Substitutions in a minibinder against a Leptospira peptidase M15A domain protein

Target sequence: MNLSVNFTLSELTVTQTGLPNDPDERQIVNLKRLCETILEPLREAIGKPIGINSGFRSPAVNRKIKGSVTSQHMAGEAADLCVAGMSTLDVVKTIVSLNLPYHQLINEGMAGVTWVHVSVAPQGIKPKKEILNAFGSPGRMKYQRISIG

Starting binder sequence: MSREERVARELVKNAIAFLKANAENFRGKGFSNEDIAETIAARGKNAASQALPRIVAEAEKAGDPEASFREIHSVFSRLHEEQLQELLREIRAQ

In silico complex, binder last:
């Protein structure tokens, strides 16, 4: 199933946990909105594959990886991504320069590996456009608000 | 095989299946094999890092958690790297 022109439900629901990870109808609507308003414009601008490390997470998947109990991944509103040949900070800067409607945008990492966490606001809510660094270990991430530009 | 080895192999299997699915999603979308391989290599590092909480949780079930962690992590790291490099070679050869 395609969520958008270039993004599939399969890649936005992939998990390394071995657990079932099936979004409901509302979560799929949110995933489509994430793809259409953030991921597709980003892909067009960078012209390279966007690797989705994590998209939707069921409550069981989220608990298994020690995710936050308030994670937007559980609502289908967030994705963790990387782009080969670009630093995660450069991807963050690109999203900001494109003025995409992100709610949270996090330069995130652990154990010497980084990725970008990006979310859309819950439906009907104005995006916060909050930009953070987050580094540490599972359950022990340290968040720092940052400014771009 | 030991419990630790069985756990490590299952974690590698899931991590590599994830990367294979991602590589297939990039095919036919105008990206070169090298762009796909570079992206999968970067994601392989993330997949390995994301396995650490699972390794800790499984090791804590053993009578000697530190020894169990070292064995699971060692087997996982070796097999994941081997299978990742095999996958990258396959991508680049297509």

The target was a peptidase M15A C-terminal domain-containing protein from Leptospira, or possibly one domain of it, and the binder was a 94-residue minibinder. The site on the target included loop and helix residues between Asn6 and Gly18, helical Arg43, and a loop and strand running from Lys48 to Asn53, along with Lys64 and Val113. All structures and binding effects described here, however plausible, were computed rather than measured.

The starting design could not be placed on the target with confidence. Should p.Arg54Lys be made in its second helix, the prediction ran, recognition of the target would deteriorate. Lysine kept the positive charge but gave up the guanidinium group and some capacity for hydrogen bonding. Since neither design had a reliable pose, no contact could account for the difference, and Arg54 was retained.

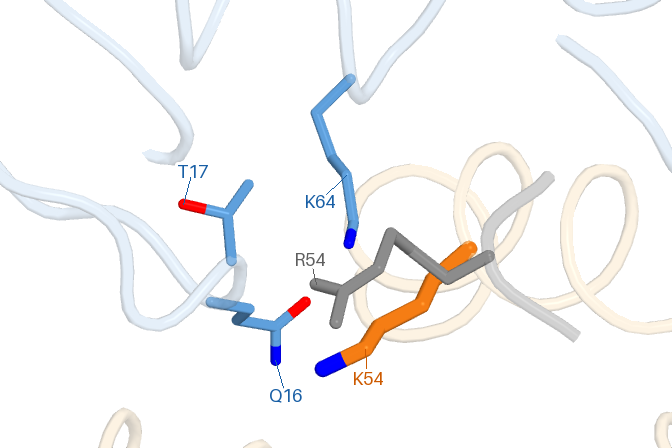
Close-up of p.Arg54Lys, with the old side chain in gray, the new one in orange, and target Gln16, Thr17 and Lys64 in blue. The close-ups each come from a single predicted structure, whose polar contacts are dashed; the text goes by what most predictions agree on, which may be fewer bonds.

The substitution p.Glu38Phe, also in helix 2, weakened predicted binding relative to the starting design. It exchanged a carboxylate for an aromatic ring, but the placement of the binder remained uncertain and offered no structural explanation. Glu38 was kept.

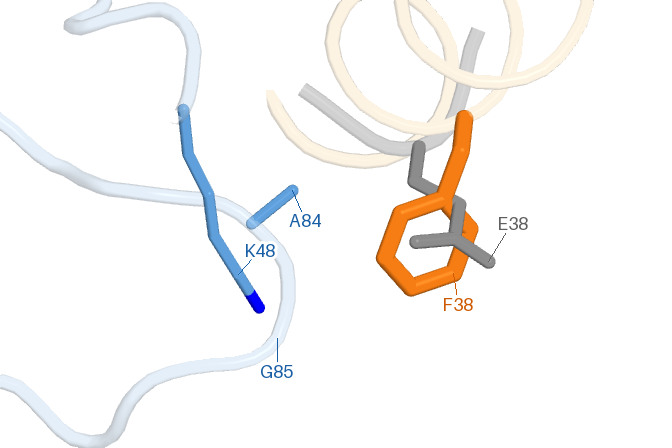
The p.Glu38Phe substitution, shown with target Lys48, Ala84 and Gly85.

Predicted binding by the p.Phe31Tyr variant surpassed that of the starting design. The binder now took up a defined position, in which Tyr31, a loop residue, formed a hydrogen bond with target Arg43 and rested against target Pro49. Tyrosine differs from phenylalanine only by a hydroxyl, which probably supplied a polar anchor while the ring provided a flat face suited to proline. This variant became the best design so far.

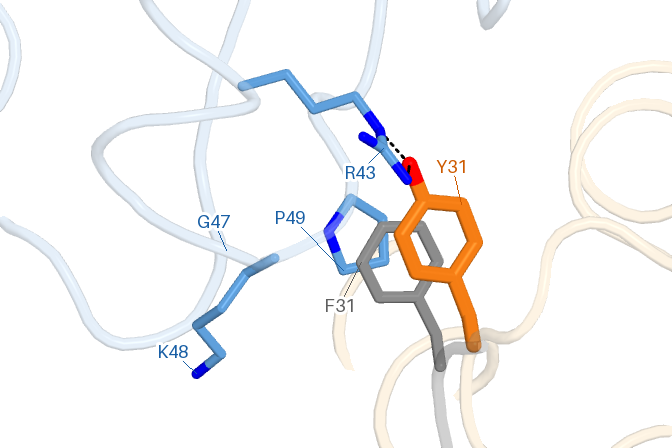
The p.Phe31Tyr substitution, shown with target Arg43, Gly47, Lys48 and Pro49.

On a quick look at the prediction, p.Asn22Lys seemed to hurt binding severely. In helix 1, Asn22 had only grazed target Glu11 and Ile52, yet with lysine the complex was no longer well defined. A positive charge might have been expected to suit Glu11, so the longer side chain may simply have lacked room. The substitution was dropped.

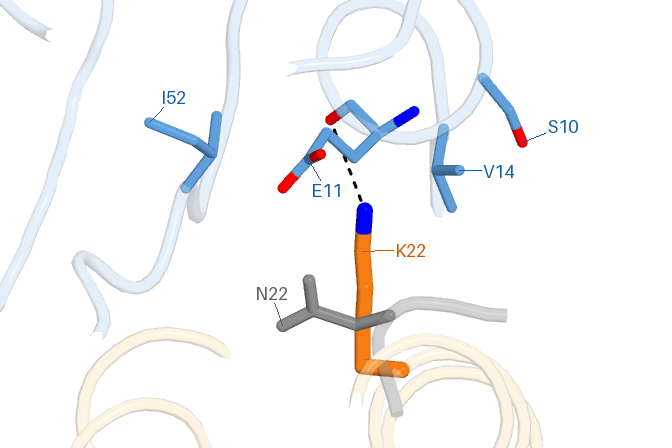
Binder position 22 in p.Asn22Lys, with target Ser10, Glu11, Val14 and Ile52.

Evaluation of p.Asn25Arg suggested far poorer predicted binding than that of the best design so far. Asn25, about a turn further along helix 1, had lain against target Glu11, whereas the arginine variant had no dependable placement. Here too, bulk may have outweighed any attraction to the glutamate, and the change was not kept.

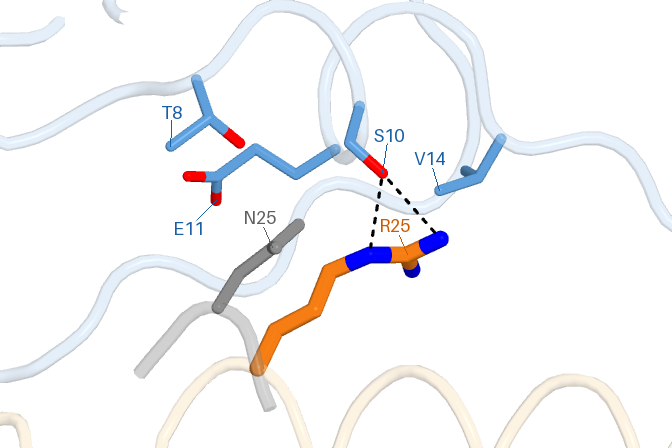
Binder position 25 in p.Asn25Arg, with target Thr8, Ser10, Glu11 and Val14.

All told, the p.Asn14Gln variant was predicted to bind about as well as the best design so far. At this helix 1 position, both amides made only glancing contact with target Gln16. The extra methylene group apparently reached nothing useful, and Asn14 stayed.

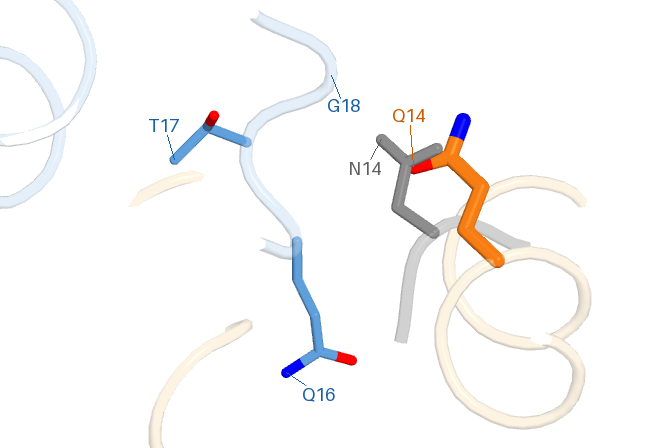
Close-up of p.Asn14Gln with target Gln16, Thr17 and Gly18.

Should p.Tyr31Arg be made, recognition of the target was expected to deteriorate sharply. The loop lost the tyrosine that had joined it to target Arg43 and Pro49, and the binder could no longer be positioned reliably. Besides removing the ring, the substitution would have brought a positive charge toward target Arg43 and Lys48, a plausible source of repulsion. Tyr31 was retained.

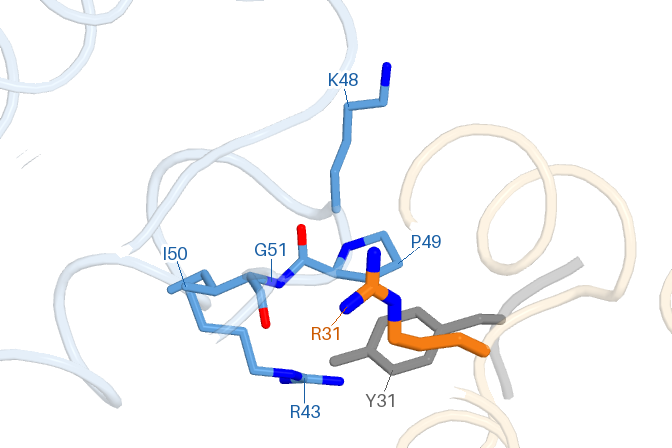
The p.Tyr31Arg variant laid onto the earlier design's pose, with target Arg43, Lys48, Pro49, Ile50 and Gly51.

The substitution p.Asn14Tyr had essentially no effect on computed binding. Where asparagine had brushed target Gln16, tyrosine lay against both Gln16 and Gly18. Together with the glutamine variant, this suggested a tolerant position at which fuller contact with the target loop brought little benefit. The best design so far was unchanged.

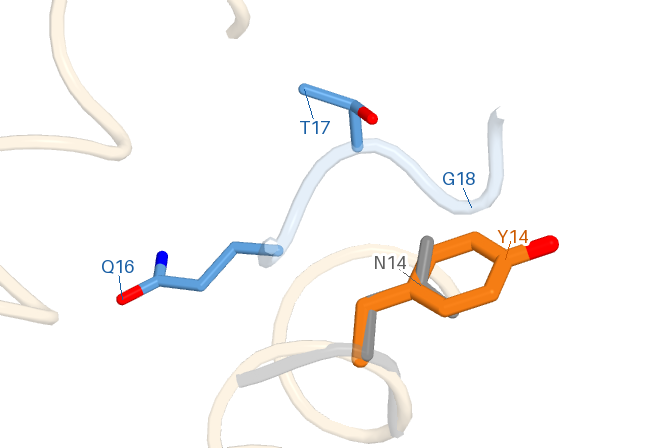
Close-up of p.Asn14Tyr with target Gln16, Thr17 and Gly18.

Modelled binding by the p.Gln50Pro variant trailed that of the best design so far. Gln50 had made only marginal contact with target Gln16 and Asn53, but the proline variant lacked a settled pose. Proline has no backbone amide hydrogen and tends to distort helices, so disturbance of helix 2 seemed a likelier cause than the loss of those light contacts. Gln50 was kept.

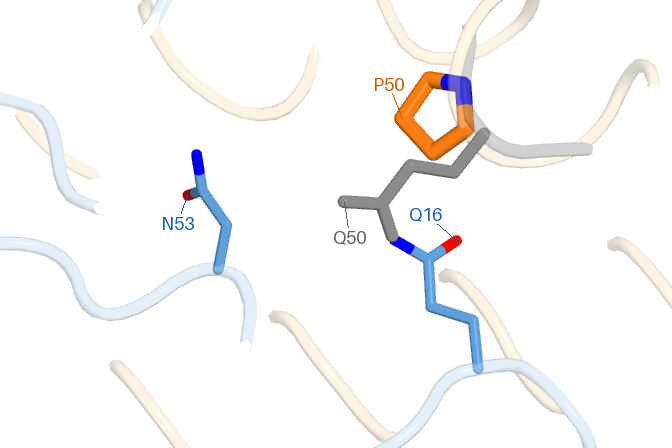
The p.Gln50Pro substitution, shown with target Gln16 and Asn53.

At first pass, p.Tyr31Gln seemed to hurt predicted binding greatly, and it was set aside. The arrangement in which Tyr31 engaged target Arg43 and Pro49 gave way to an uncertain one. Glutamine is neutral and can accept a hydrogen bond, so charge repulsion could not explain every loss at this position. Phenylalanine, arginine and glutamine had all fared worse than tyrosine, implying that the ring and the hydroxyl were needed together.

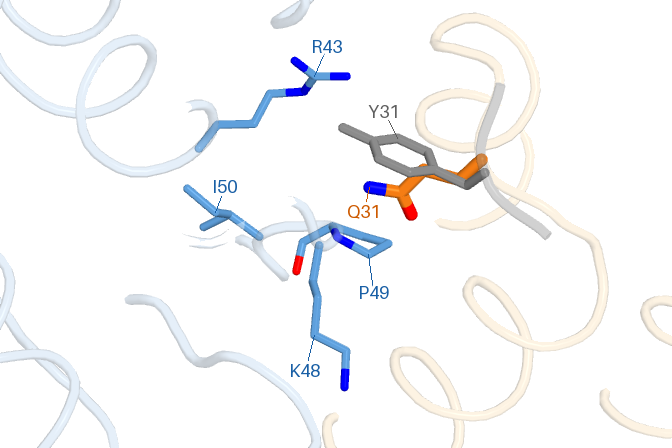
The p.Tyr31Gln variant laid onto the earlier design's pose, with target Arg43, Lys48, Pro49 and Ile50.

Computation on p.Asp35Phe suggested much poorer binding to the target. Asp35, in helix 2, had sat against target Pro49, and with phenylalanine no trustworthy complex emerged. The ring may have crowded a surface already used by binder Tyr31, or the negative charge may have been useful near target Arg43 and Lys48. The variant did not distinguish these possibilities and was not carried forward.

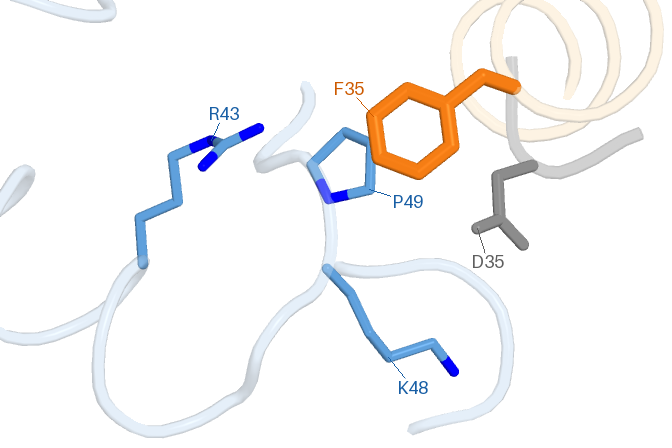
Binder position 35 in p.Asp35Phe, with target Arg43, Lys48 and Pro49.

Overall, the p.Asn25Ser variant was predicted to bind the target far more strongly than the best design so far. Asparagine had pressed against target Glu11, whereas serine only skimmed Glu11 and Thr8. Nearby, binder Asn22 gained a hydrogen bond to target Glu11. Binder Lys29 moved its hydrogen bond from the backbone of target Asn6 to that of Val5 and came to lie against Asn6. The order of serine, then asparagine, then arginine suggested that a small side chain let helix 1 seat more comfortably. Ser25 was carried forward with Tyr31.

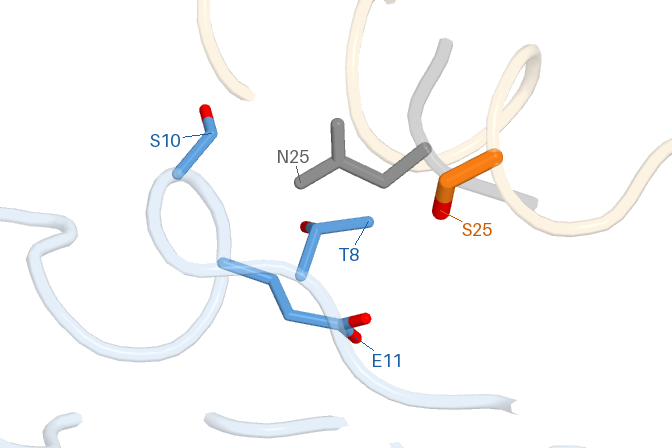
Close-up of p.Asn25Ser with target Thr8, Ser10 and Glu11.

Should p.Arg54Met be added to this design, recognition was predicted to continue largely unaltered. Arg54 had donated a hydrogen bond to the backbone of target Thr17, while methionine made packing contacts with target Thr17 and Lys64. Elsewhere, binder Asn14 gained packing against target Gln16, as did binder Phe18 against target Gln16 and Asn53. Hydrogen bonds were lost between binder Asn22 and target Glu11, between binder Lys29 and the target Val5 backbone, and between the Lys29 backbone and target Arg43. The gains and losses may have cancelled, and Arg54 was kept. Given the earlier lysine result, positive charge alone did not appear to be what this position required.

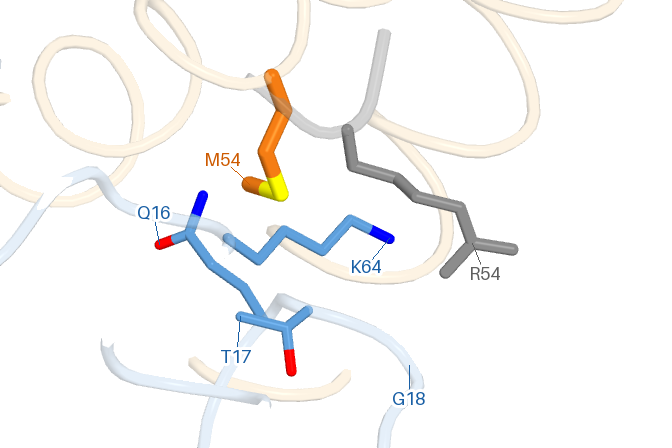
The p.Arg54Met substitution, shown with target Gln16, Thr17, Gly18 and Lys64.

The helix 2 substitution p.Ala51Tyr weakened modelled binding. Alanine had scarcely reached target Gln16, and tyrosine made fuller contact with it. However, the hydrogen bonds from binder Asn22 to target Glu11 and from binder Arg54 to the target Thr17 backbone disappeared. The large ring may have nudged the binder out of position without enough new packing to compensate. Ala51 was retained.

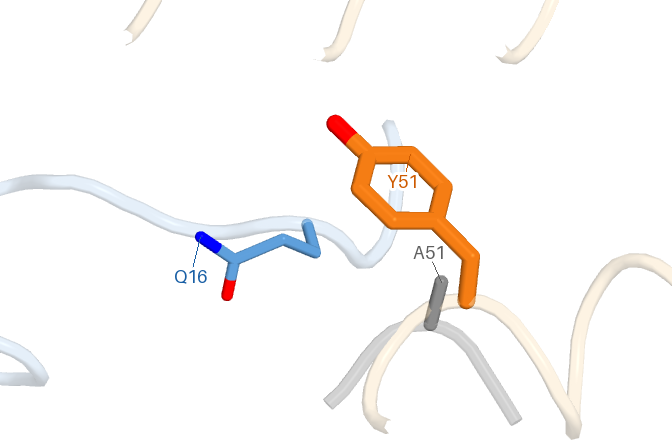
Binder position 51 in p.Ala51Tyr, with target Gln16.

Predicted binding by the p.Arg43Met variant far surpassed that of the best design so far. The binder's own Arg43, in helix 2, had lain on target Gly51 and Ile52 and formed a hydrogen bond with the Ile52 backbone. Methionine kept the packing without that bond. The contacts gained by binder Asn14 and Phe18 and lost by Asn22 and Lys29 matched those of the roughly neutral p.Arg54Met variant, so they were unlikely to explain the improvement alone. More plausibly, a flexible nonpolar side chain covered this strand without the cost of burying a charge. Met43 was kept.

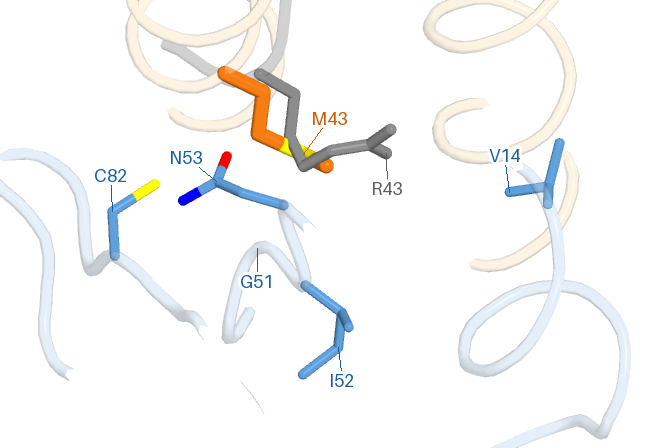
Close-up of binder p.Arg43Met with target Val14, Gly51, Ile52, Asn53 and Cys82.

The best design overall was p.Phe31Tyr + p.Asn25Ser + p.Arg43Met, which had a confidently modelled interface and far better predicted binding than the starting design.

Final binder sequence: MSREERVARELVKNAIAFLKANAESFRGKGYSNEDIAETIAAMGKNAASQALPRIVAEAEKAGDPEASFREIHSVFSRLHEEQLQELLREIRAQ

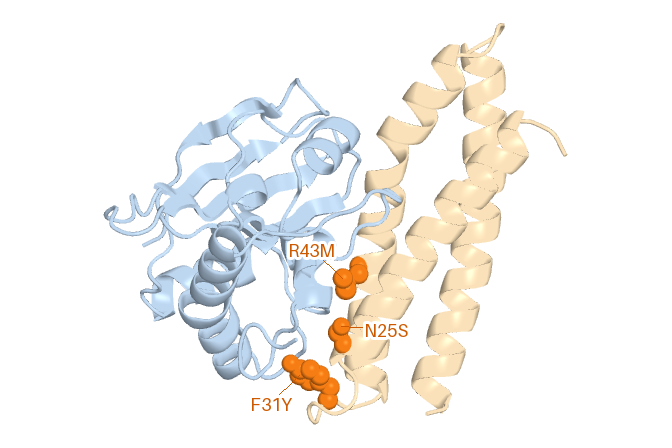
The whole final complex, with the target in pale blue, the binder in pale orange, and side chains that differ from the start as orange spheres.

Taken together, the predictions favored a binder that covered target Pro49 to Ile52 with largely nonpolar groups and placed polar contacts around them. The clearest preferences were for tyrosine at binder position 31 to engage target Arg43 and Pro49, nonpolar methionine at 43 over target Gly51 and Ile52, and a small side chain such as serine at 25 beside target Glu11. Several binder residues that were never varied also carried the final interface. Phe18 lay on target Val14 to Gln16 and Asn53, Phe26 covered target Pro49 and Ile50, and Lys29 formed a salt bridge with target Glu11. Along helix 2, Thr39 met target Pro49, Asn46 and Ser49 met target Val113, and the Ala47 backbone formed a hydrogen bond with target Gln16.

Binder position 14 tolerated glutamine or tyrosine, and position 54 tolerated methionine, although lysine there fared worse in the starting design. The predictions disfavored long cationic side chains at 22, 25 and 31, loss of either the ring or the hydroxyl at 31, aromatic bulk at 35, 38 and 51, and proline at 50. They rewarded side chains matched to the local size and polarity of the target surface more than they rewarded added contact.